Mutating a nanobody against a Limnothrix hydrolase

The target is 1,4-dihydroxy-2-naphthoyl-CoA hydrolase from an unclassified Limnothrix.

Target sequence, possibly a single domain: MAFTYHRTVRFGETDAAGVMYFSRLLEWAHEVYETSLMASGVNAKHFFSRSQPWVMPIVETGAKFFQPMSCGDRLEIVMRVYAIQESEFRCEYEFFFEGSQRDFHTAQAFTRHVCIDQETRKRREIPPELAVWLKLFEEPQPQI

Starting nanobody, numbered sequentially along the chain: EVQLVESGGGLVQAGGSLRLSCVASGISSSLKDAAWYRQPPGNERDWVATIYDGKIYYADSVKGRFTVSRDNAKNTLYLQMNSLEPEDTATYYCWDIDRNIWGQGTLVTVSS

Co-folded model of the target and the binder:
């Protein structure tokens, strides 16, 4: 099922035109990802450390922008996880003004994550540390 | 503003039990998706349990000994801790996941 997160656009996240600077969207998406990991019991300090036998690089990301977001706007961010294969998952993010209808998002983003062995750099199975996270937030992939 | 207040901590002998409470107060005080974390003295916060969309998950170290429950009438989240061990000594924190706010914690001390 989806993970829902709330945040407010900060002044320092806006550009000279007074709207969210585009790259901030991916920072917010990653904040949602990190928070969802904590909600499933993942220790972020250890999960993102070099002490693990694996790493989880983001190998692809993208965004679409539909409505400007300004300082003080309250956002609701919805993350969905799709397990692509044993070594790979995709996170999809939808951004809404808080209290708006869910069919009117302000932006969308995604990240594609691949689990690799830290030493060999070969693909490997998603680690068991993510088992609870996947049980909570994984969605079945849409049928074609 | 929403504030979380944990209570029910104290000193207990090994093998004993305690029940912790987390009460949300303020405007729209519903505590829905939440977690328990604990911080042993001199250590990082460790995950204890999460309730999210009605599903409950526990850390392996507490599974079978600790139980999360919720009283919707009182807007209160509980952590029932049984068969306590000295390793359970920590400050226990309630986390409102939806609002991303933490309580100030309640200390649990388990003596040998």
């Amino acid at each position: 099922m989806a993970f829902t997160y709330h945040r407010t656009v900060r002044f320092g996240e806006t550009d000279a035109a007074g709207v969210m600077y585009f790259s901030r969207l991916l920072e917010w998406a990653h904040e949602v990802y990190e928070t969802s990991l904590m909600a499933s019991g993942v220790n972020a300090k250890h999960f993102f450390s070099r002490s693990q036998p694996w790493v989880m690089p983001i190998v692809e990301t993208g965004a679409k922008f539909f409505q400007p977001m300004s300082c003080g706007d309250r956002l609701e961010i919805v993350m969905r996880v799709y397990a692509i294969q044993e070594s790979e998952f995709r996170c999809e993010y939808e951004f809404f003004f808080e209290g708006s209808q869910r069919d009117f998002h302000t932006a969308q983003a995604f990240t594609r994550h691949v689990c690799i062995d830290q030493e060999t750099r070969k693909r490997r199975e998603i680690p068991p540390e993510l088992a609870v996270w996947l049980k909570l937030f994984e969605e079945p992939q849409p049928q074609i | 503003e929403v504030q979380l207040v944990e209570s029910g901590g104290g000193l207990v002998q090994a093998g004993g039990s305690l029940r912790l409470s987390c009460v949300a107060s303020g405007i729209s005080s519903s505590l829905k998706d939440a977690a328990w974390y604990r911080q042993p003295p001199g250590n990082e916060r460790d995950w204890v349990a999460t309730i999210y969309d009605g599903k409950i998950y526990y850390a392996d170290s507490v599974k079978g000994r600790f139980t999360v429950s919720r009283d919707n009438a009182k807007n209160t989240l509980y952590l029932q801790m049984n068969s306590l061990e000295p390793e359970d000594t920590a400050t226990y924190y309630c986390w409102d996941i939806d609002r991303n706010i933490w309580g100030q914690g309640t200390l649990v001390t388990v003596s040998s």

All structures and binding effects here are model predictions, and experiments might show otherwise.

Does the Y52->F + Y57->F + N100->S variant lose affinity for the target? In the starting nanobody, our first template, CDR2's Y52 rests on target M1, F3 and F137 and hydrogen-bonds to the T4 backbone. Its neighbor Y57 covers target V132, K135 and L136, while CDR3's N100 hydrogen-bonds to target Y5. Yes, predicted affinity falls sharply. The hydrogen bonds to T4 and Y5 disappear, as does one from binder D98's backbone to target H6, and F57 leaves V132. No single mutation can be blamed.

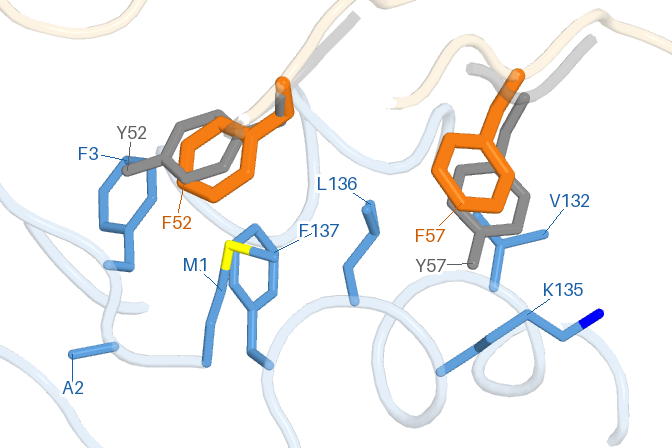
Y52->F + Y57->F near target F3, L136 and F137, with old side chains gray, new ones orange and target residues blue. Each close-up shows one of several predicted models, with close polar atoms joined by dashes; the discussion ignores those that don't recur across predictions.

Does Y57->V, which replaces the ring lying across target V132, K135 and L136, leave binding intact? Yes, and it improves predicted binding, so this variant becomes the template. Valine keeps V132 and L136 and releases K135. A compact hydrophobic group probably suits this helical patch, enough to outweigh losing the same D98 bond.

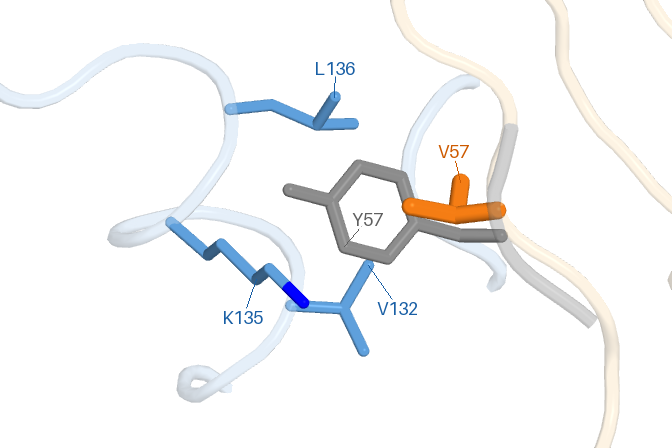
Y57->V beside target V132, K135 and L136.

Binder Y52 still touches target M1, F3, T4 and F137. Tell me whether the Y52->E variant gains or loses affinity. It loses a great deal in the prediction, and no reliable bound arrangement emerges. A carboxylate is probably costly to bury among these largely nonpolar residues.

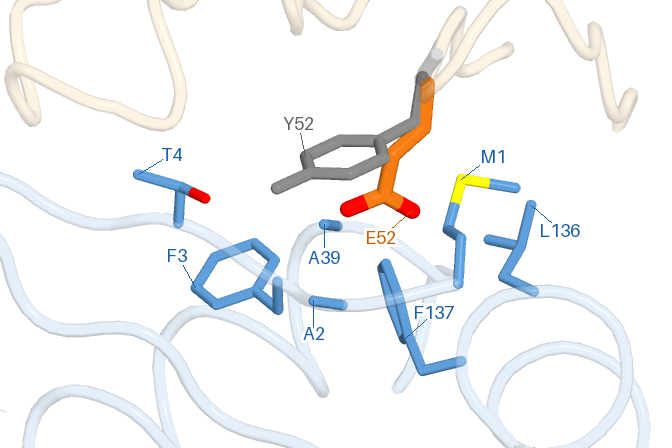
Y52->E laid onto the template's pose, near target M1, F3 and F137.

Does the D53->W + K55->L + N100->L variant lose affinity? In CDR2, D53 touches target M1, and K55 touches M1 and L136; binder N100 now simply rests against target Y5. Yes, modelled affinity is lost. All three replacements keep the same partners, while binder T50 stops packing against target A39. Extra hydrophobicity seems to buy nothing here, though the contacts do not clearly explain the drop.

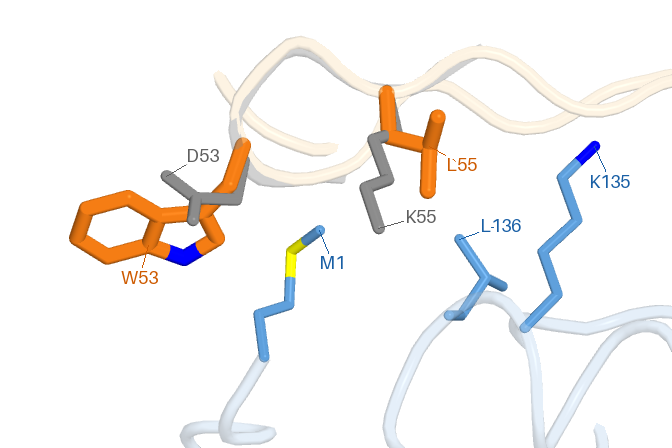
K55->L + D53->W near target M1, K135 and L136.

Binder D53 contacts target M1. In CDR3, I97 sits on target F3 and A39, and D98 retains a backbone-to-backbone hydrogen bond with H6. Does D53->I + I97->Y + D98->M leave binding intact? Yes, predicted binding is essentially untouched, and the template stays. Those contacts survive and M98 adds packing on target T4 and H6, but binder Y52 trades F3 and T4 for other partners, and W102 leaves target M38. Gains and losses may cancel.

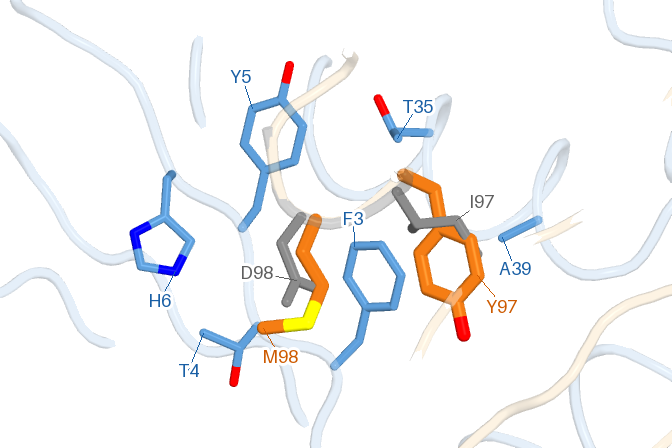
I97->Y + D98->M near target F3, T4, H6 and A39.

Tell me whether the Y52->S variant, which removes the ring on target M1, F3 and F137 and its bond to T4, gains or loses affinity. Neither; computed affinity is about the same, so the template keeps tyrosine. Serine only grazes target L136 and F137, while binder K55 gains a hydrogen bond to the target K135 backbone. The ring appears dispensable, suggesting that glutamate's problem was its charge.

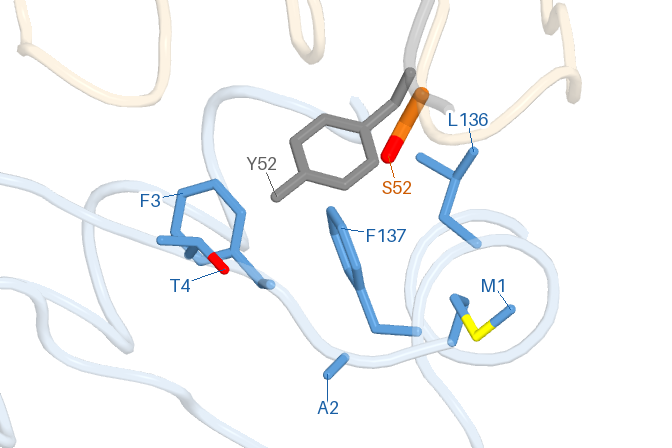
Y52->S near target M1, F3, L136 and F137.

Does the V57->Q variant lose affinity, with an amide replacing the valine on target V132 and L136? Yes, it is predicted to bind less well. Glutamine keeps both partners and reaches K135 too, so more contact need not mean a better fit. Valine's short, branched shape may simply sit better.

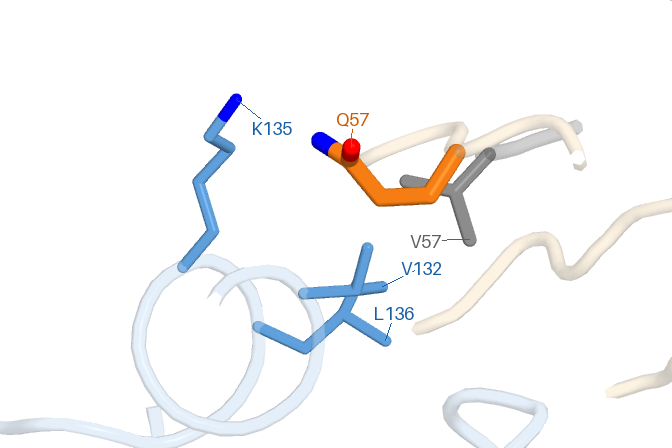
V57->Q against target V132, K135 and L136.

T50, in CDR2, nestles against target A39 and hydrogen-bonds to its backbone. Does T50->L leave binding intact? No, it severely impairs predicted binding, and the nanobody finds no convincing placement. Leucine has no hydroxyl for that bond and is probably too bulky so close to the target helix.

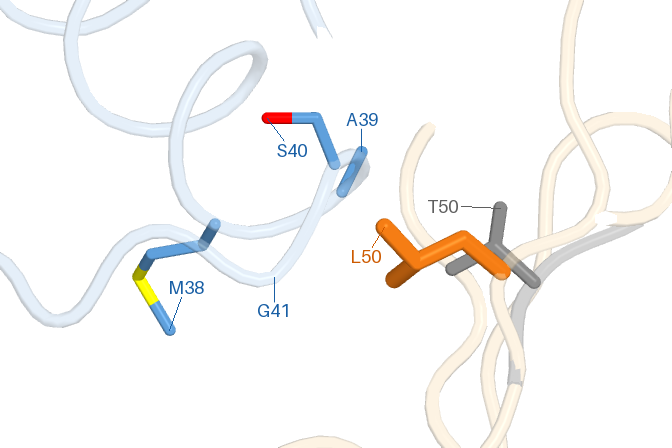
T50->L laid onto the template's pose, near target M38, A39 and S40.

Tell me whether the T50->L + K55->F + D98->L variant gains or loses affinity. The original residues meet target A39, M1 with L136, and H6, respectively. It loses heavily in the model. L50 touches A39 without the hydrogen bond, F55 gives up L136, and L98 adds contact with target T4. Since T50->L was damaging alone, it is the likeliest cause.

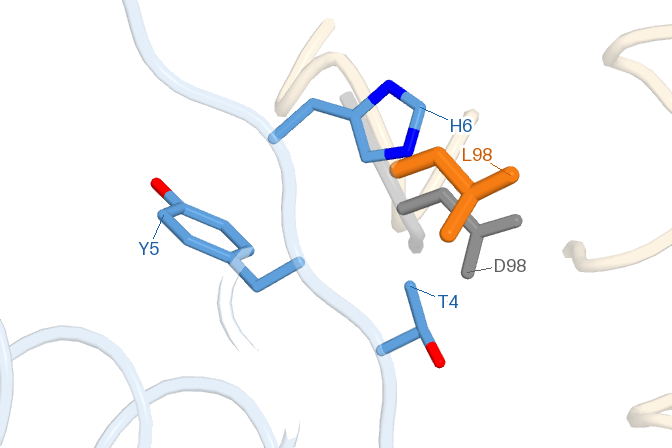
D98->L beside target T4, Y5 and H6.

Does the L31->G + D98->R + R99->E variant lose affinity? CDR1's L31 has no lasting target contact, while in CDR3, D98 pairs with the target H6 backbone and R99 only brushes H6. No, it gains predicted affinity and becomes the template. R98 keeps the backbone pairing and adds target T4. E99 hydrogen-bonds to H6 and forms a salt bridge with target R74, despite the target's own E98 nearby, and binder N100 regains its bond to Y5. Better charge matching is a plausible reason, though no mutation is tested alone.

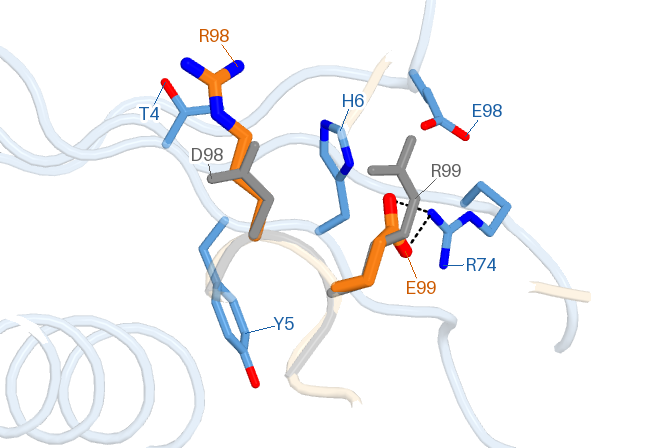
D98->R + R99->E near target T4, H6, R74 and E98.

Does Y52->D + D53->H + V57->M leave binding intact? Binder Y52 lies on target M1, F3 and F137, D53 on M1, and V57 on V132 and L136. No, it impairs modelled binding. D52 retains only F137, H53 stays on M1, and M57 extends to K135. An acid at 52 is again suspect, but the other mutations may contribute.

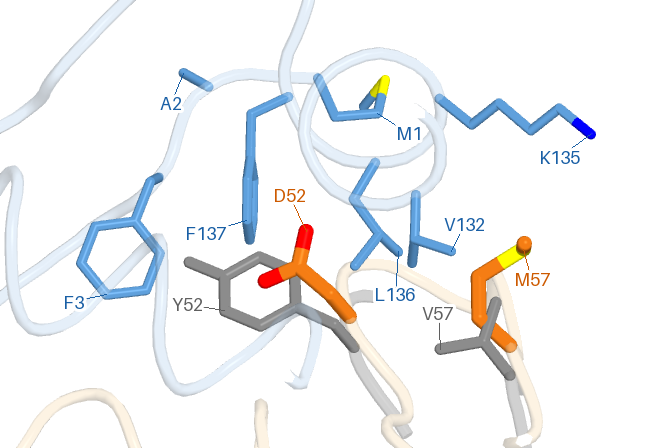
Y52->D + V57->M near target F3, V132, L136 and F137.

Binder V57 holds target V132 and L136, I97 holds F3 and A39, and E99 engages H6 and R74. Tell me whether the V57->L + I97->K + E99->D variant gains or loses affinity. It loses much of its predicted affinity, with no dependable docked structure to inspect. Putting lysine's charge against nonpolar F3 and A39 is a likely cause, although it is not isolated.

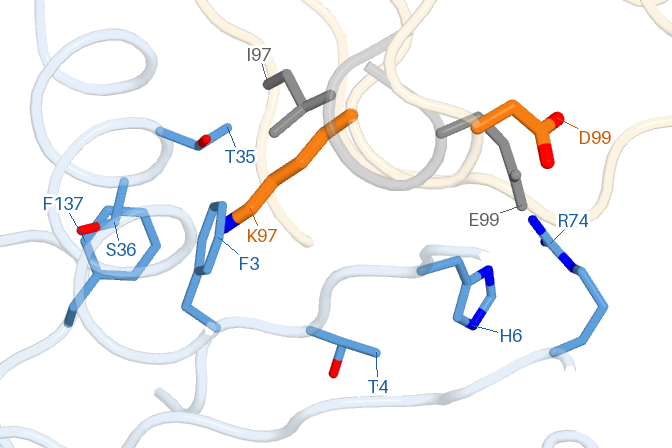
I97->K + E99->D laid onto the template's pose, near target F3, H6 and R74.

Does the Y52->A + K55->E + E99->D variant lose affinity? Binder Y52 covers target M1, F3 and F137, K55 meets M1, L136 and the K135 backbone, and E99 bonds to H6 and R74. No, computed affinity is roughly preserved, and the template stands. A52 keeps only M1 and E55 only L136, but D99 maintains both the hydrogen bond and the salt bridge. Either acid seems to serve at 99, which shifts suspicion for the previous loss toward the other two mutations.

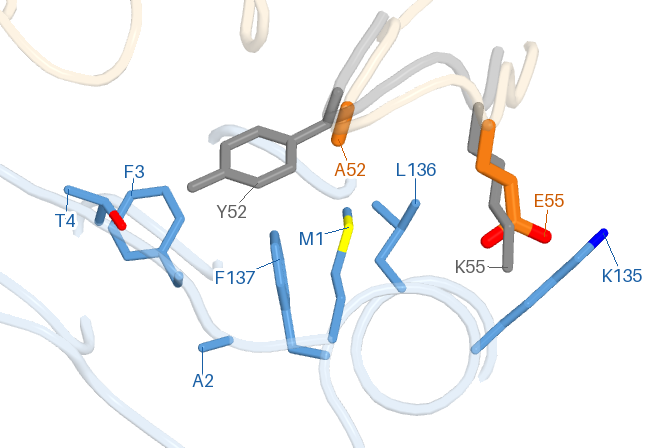
Y52->A + K55->E near target M1, F3, K135 and L136.

CDR1's G31 and D33 make no persistent target contact, and binder V57 rests on target V132 and L136. Does G31->L + D33->N + V57->K leave binding intact? Yes, the prediction hardly moves, and the template is kept. CDR1 stays clear of the target, and K57 keeps both partners, perhaps through its hydrocarbon stem. Restoring L31 without evident cost hints that the CDR3 mutations drove the earlier gain.

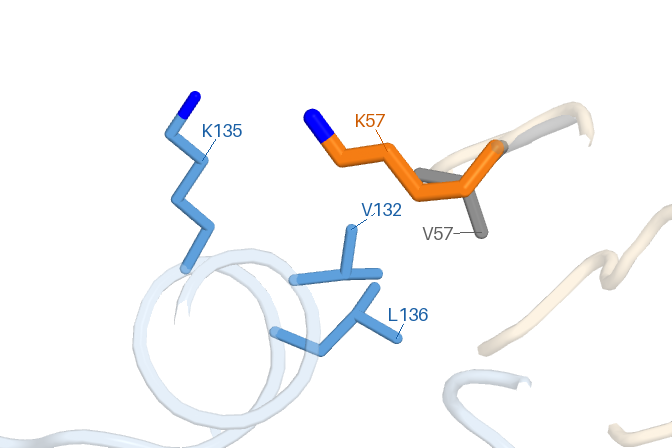
V57->K beside target V132, K135 and L136.

Tell me whether the K32->Y + D33->N + D53->G variant gains or loses affinity. CDR1's K32 and D33 have no regular target partner, and binder D53 leans on target M1. It gains predicted affinity and becomes the template. Y32 and N33 remain out of contact and G53 scarcely reaches M1, while binder R98 now also packs against target Y5 and H6. The loops may settle differently, but direct contacts at the mutated positions do not explain the gain.

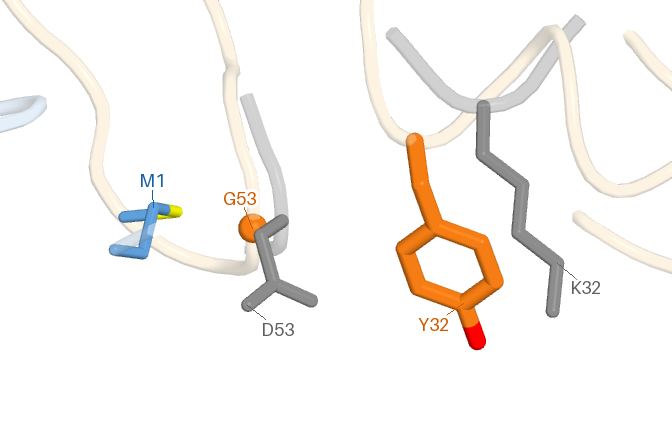
D53->G + K32->Y with target M1.

This last template is the best design overall, predicted to bind far better than the starting nanobody and with a confidently modelled interface. It carries L31->G + K32->Y + D33->N + D53->G + Y57->V + D98->R + R99->E.

Final nanobody: EVQLVESGGGLVQAGGSLRLSCVASGISSSGYNAAWYRQPPGNERDWVATIYGGKIVYADSVKGRFTVSRDNAKNTLYLQMNSLEPEDTATYYCWDIRENIWGQGTLVTVSS

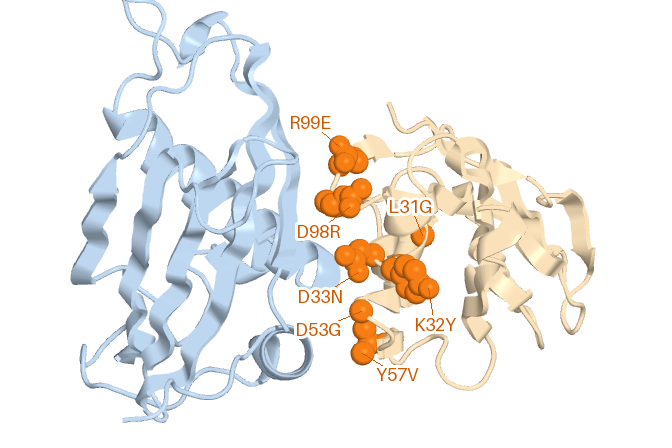
The final complex, with the target pale blue, the binder pale orange and side chains that differ from the start as orange spheres.

The predictions favor a binder that grips the target helix around M38 and A39. Binder T50 supplies a small side chain with a hydroxyl there, and Y37, W47, W95 and W102 surround it with aromatic contacts, while E44 pairs with target K45; these five were never mutated. Against target F3 and A39, position 97 appears to want an uncharged, hydrophobic residue such as isoleucine or tyrosine. Along the target strand from T4 to H6, the favored arrangement is backbone pairing at binder 98, an acid at 99 to reach H6 and R74, and asparagine at 100 for Y5.

On target V132 and L136, valine at binder 57 is the best-supported choice, though lysine is tolerated alongside other mutations. Position 52 accepts tyrosine or a small neutral residue, and 53 needs no side chain. The predictions argue against leucine at 50, acids at 52, glutamine at 57 and, less certainly, lysine at 97.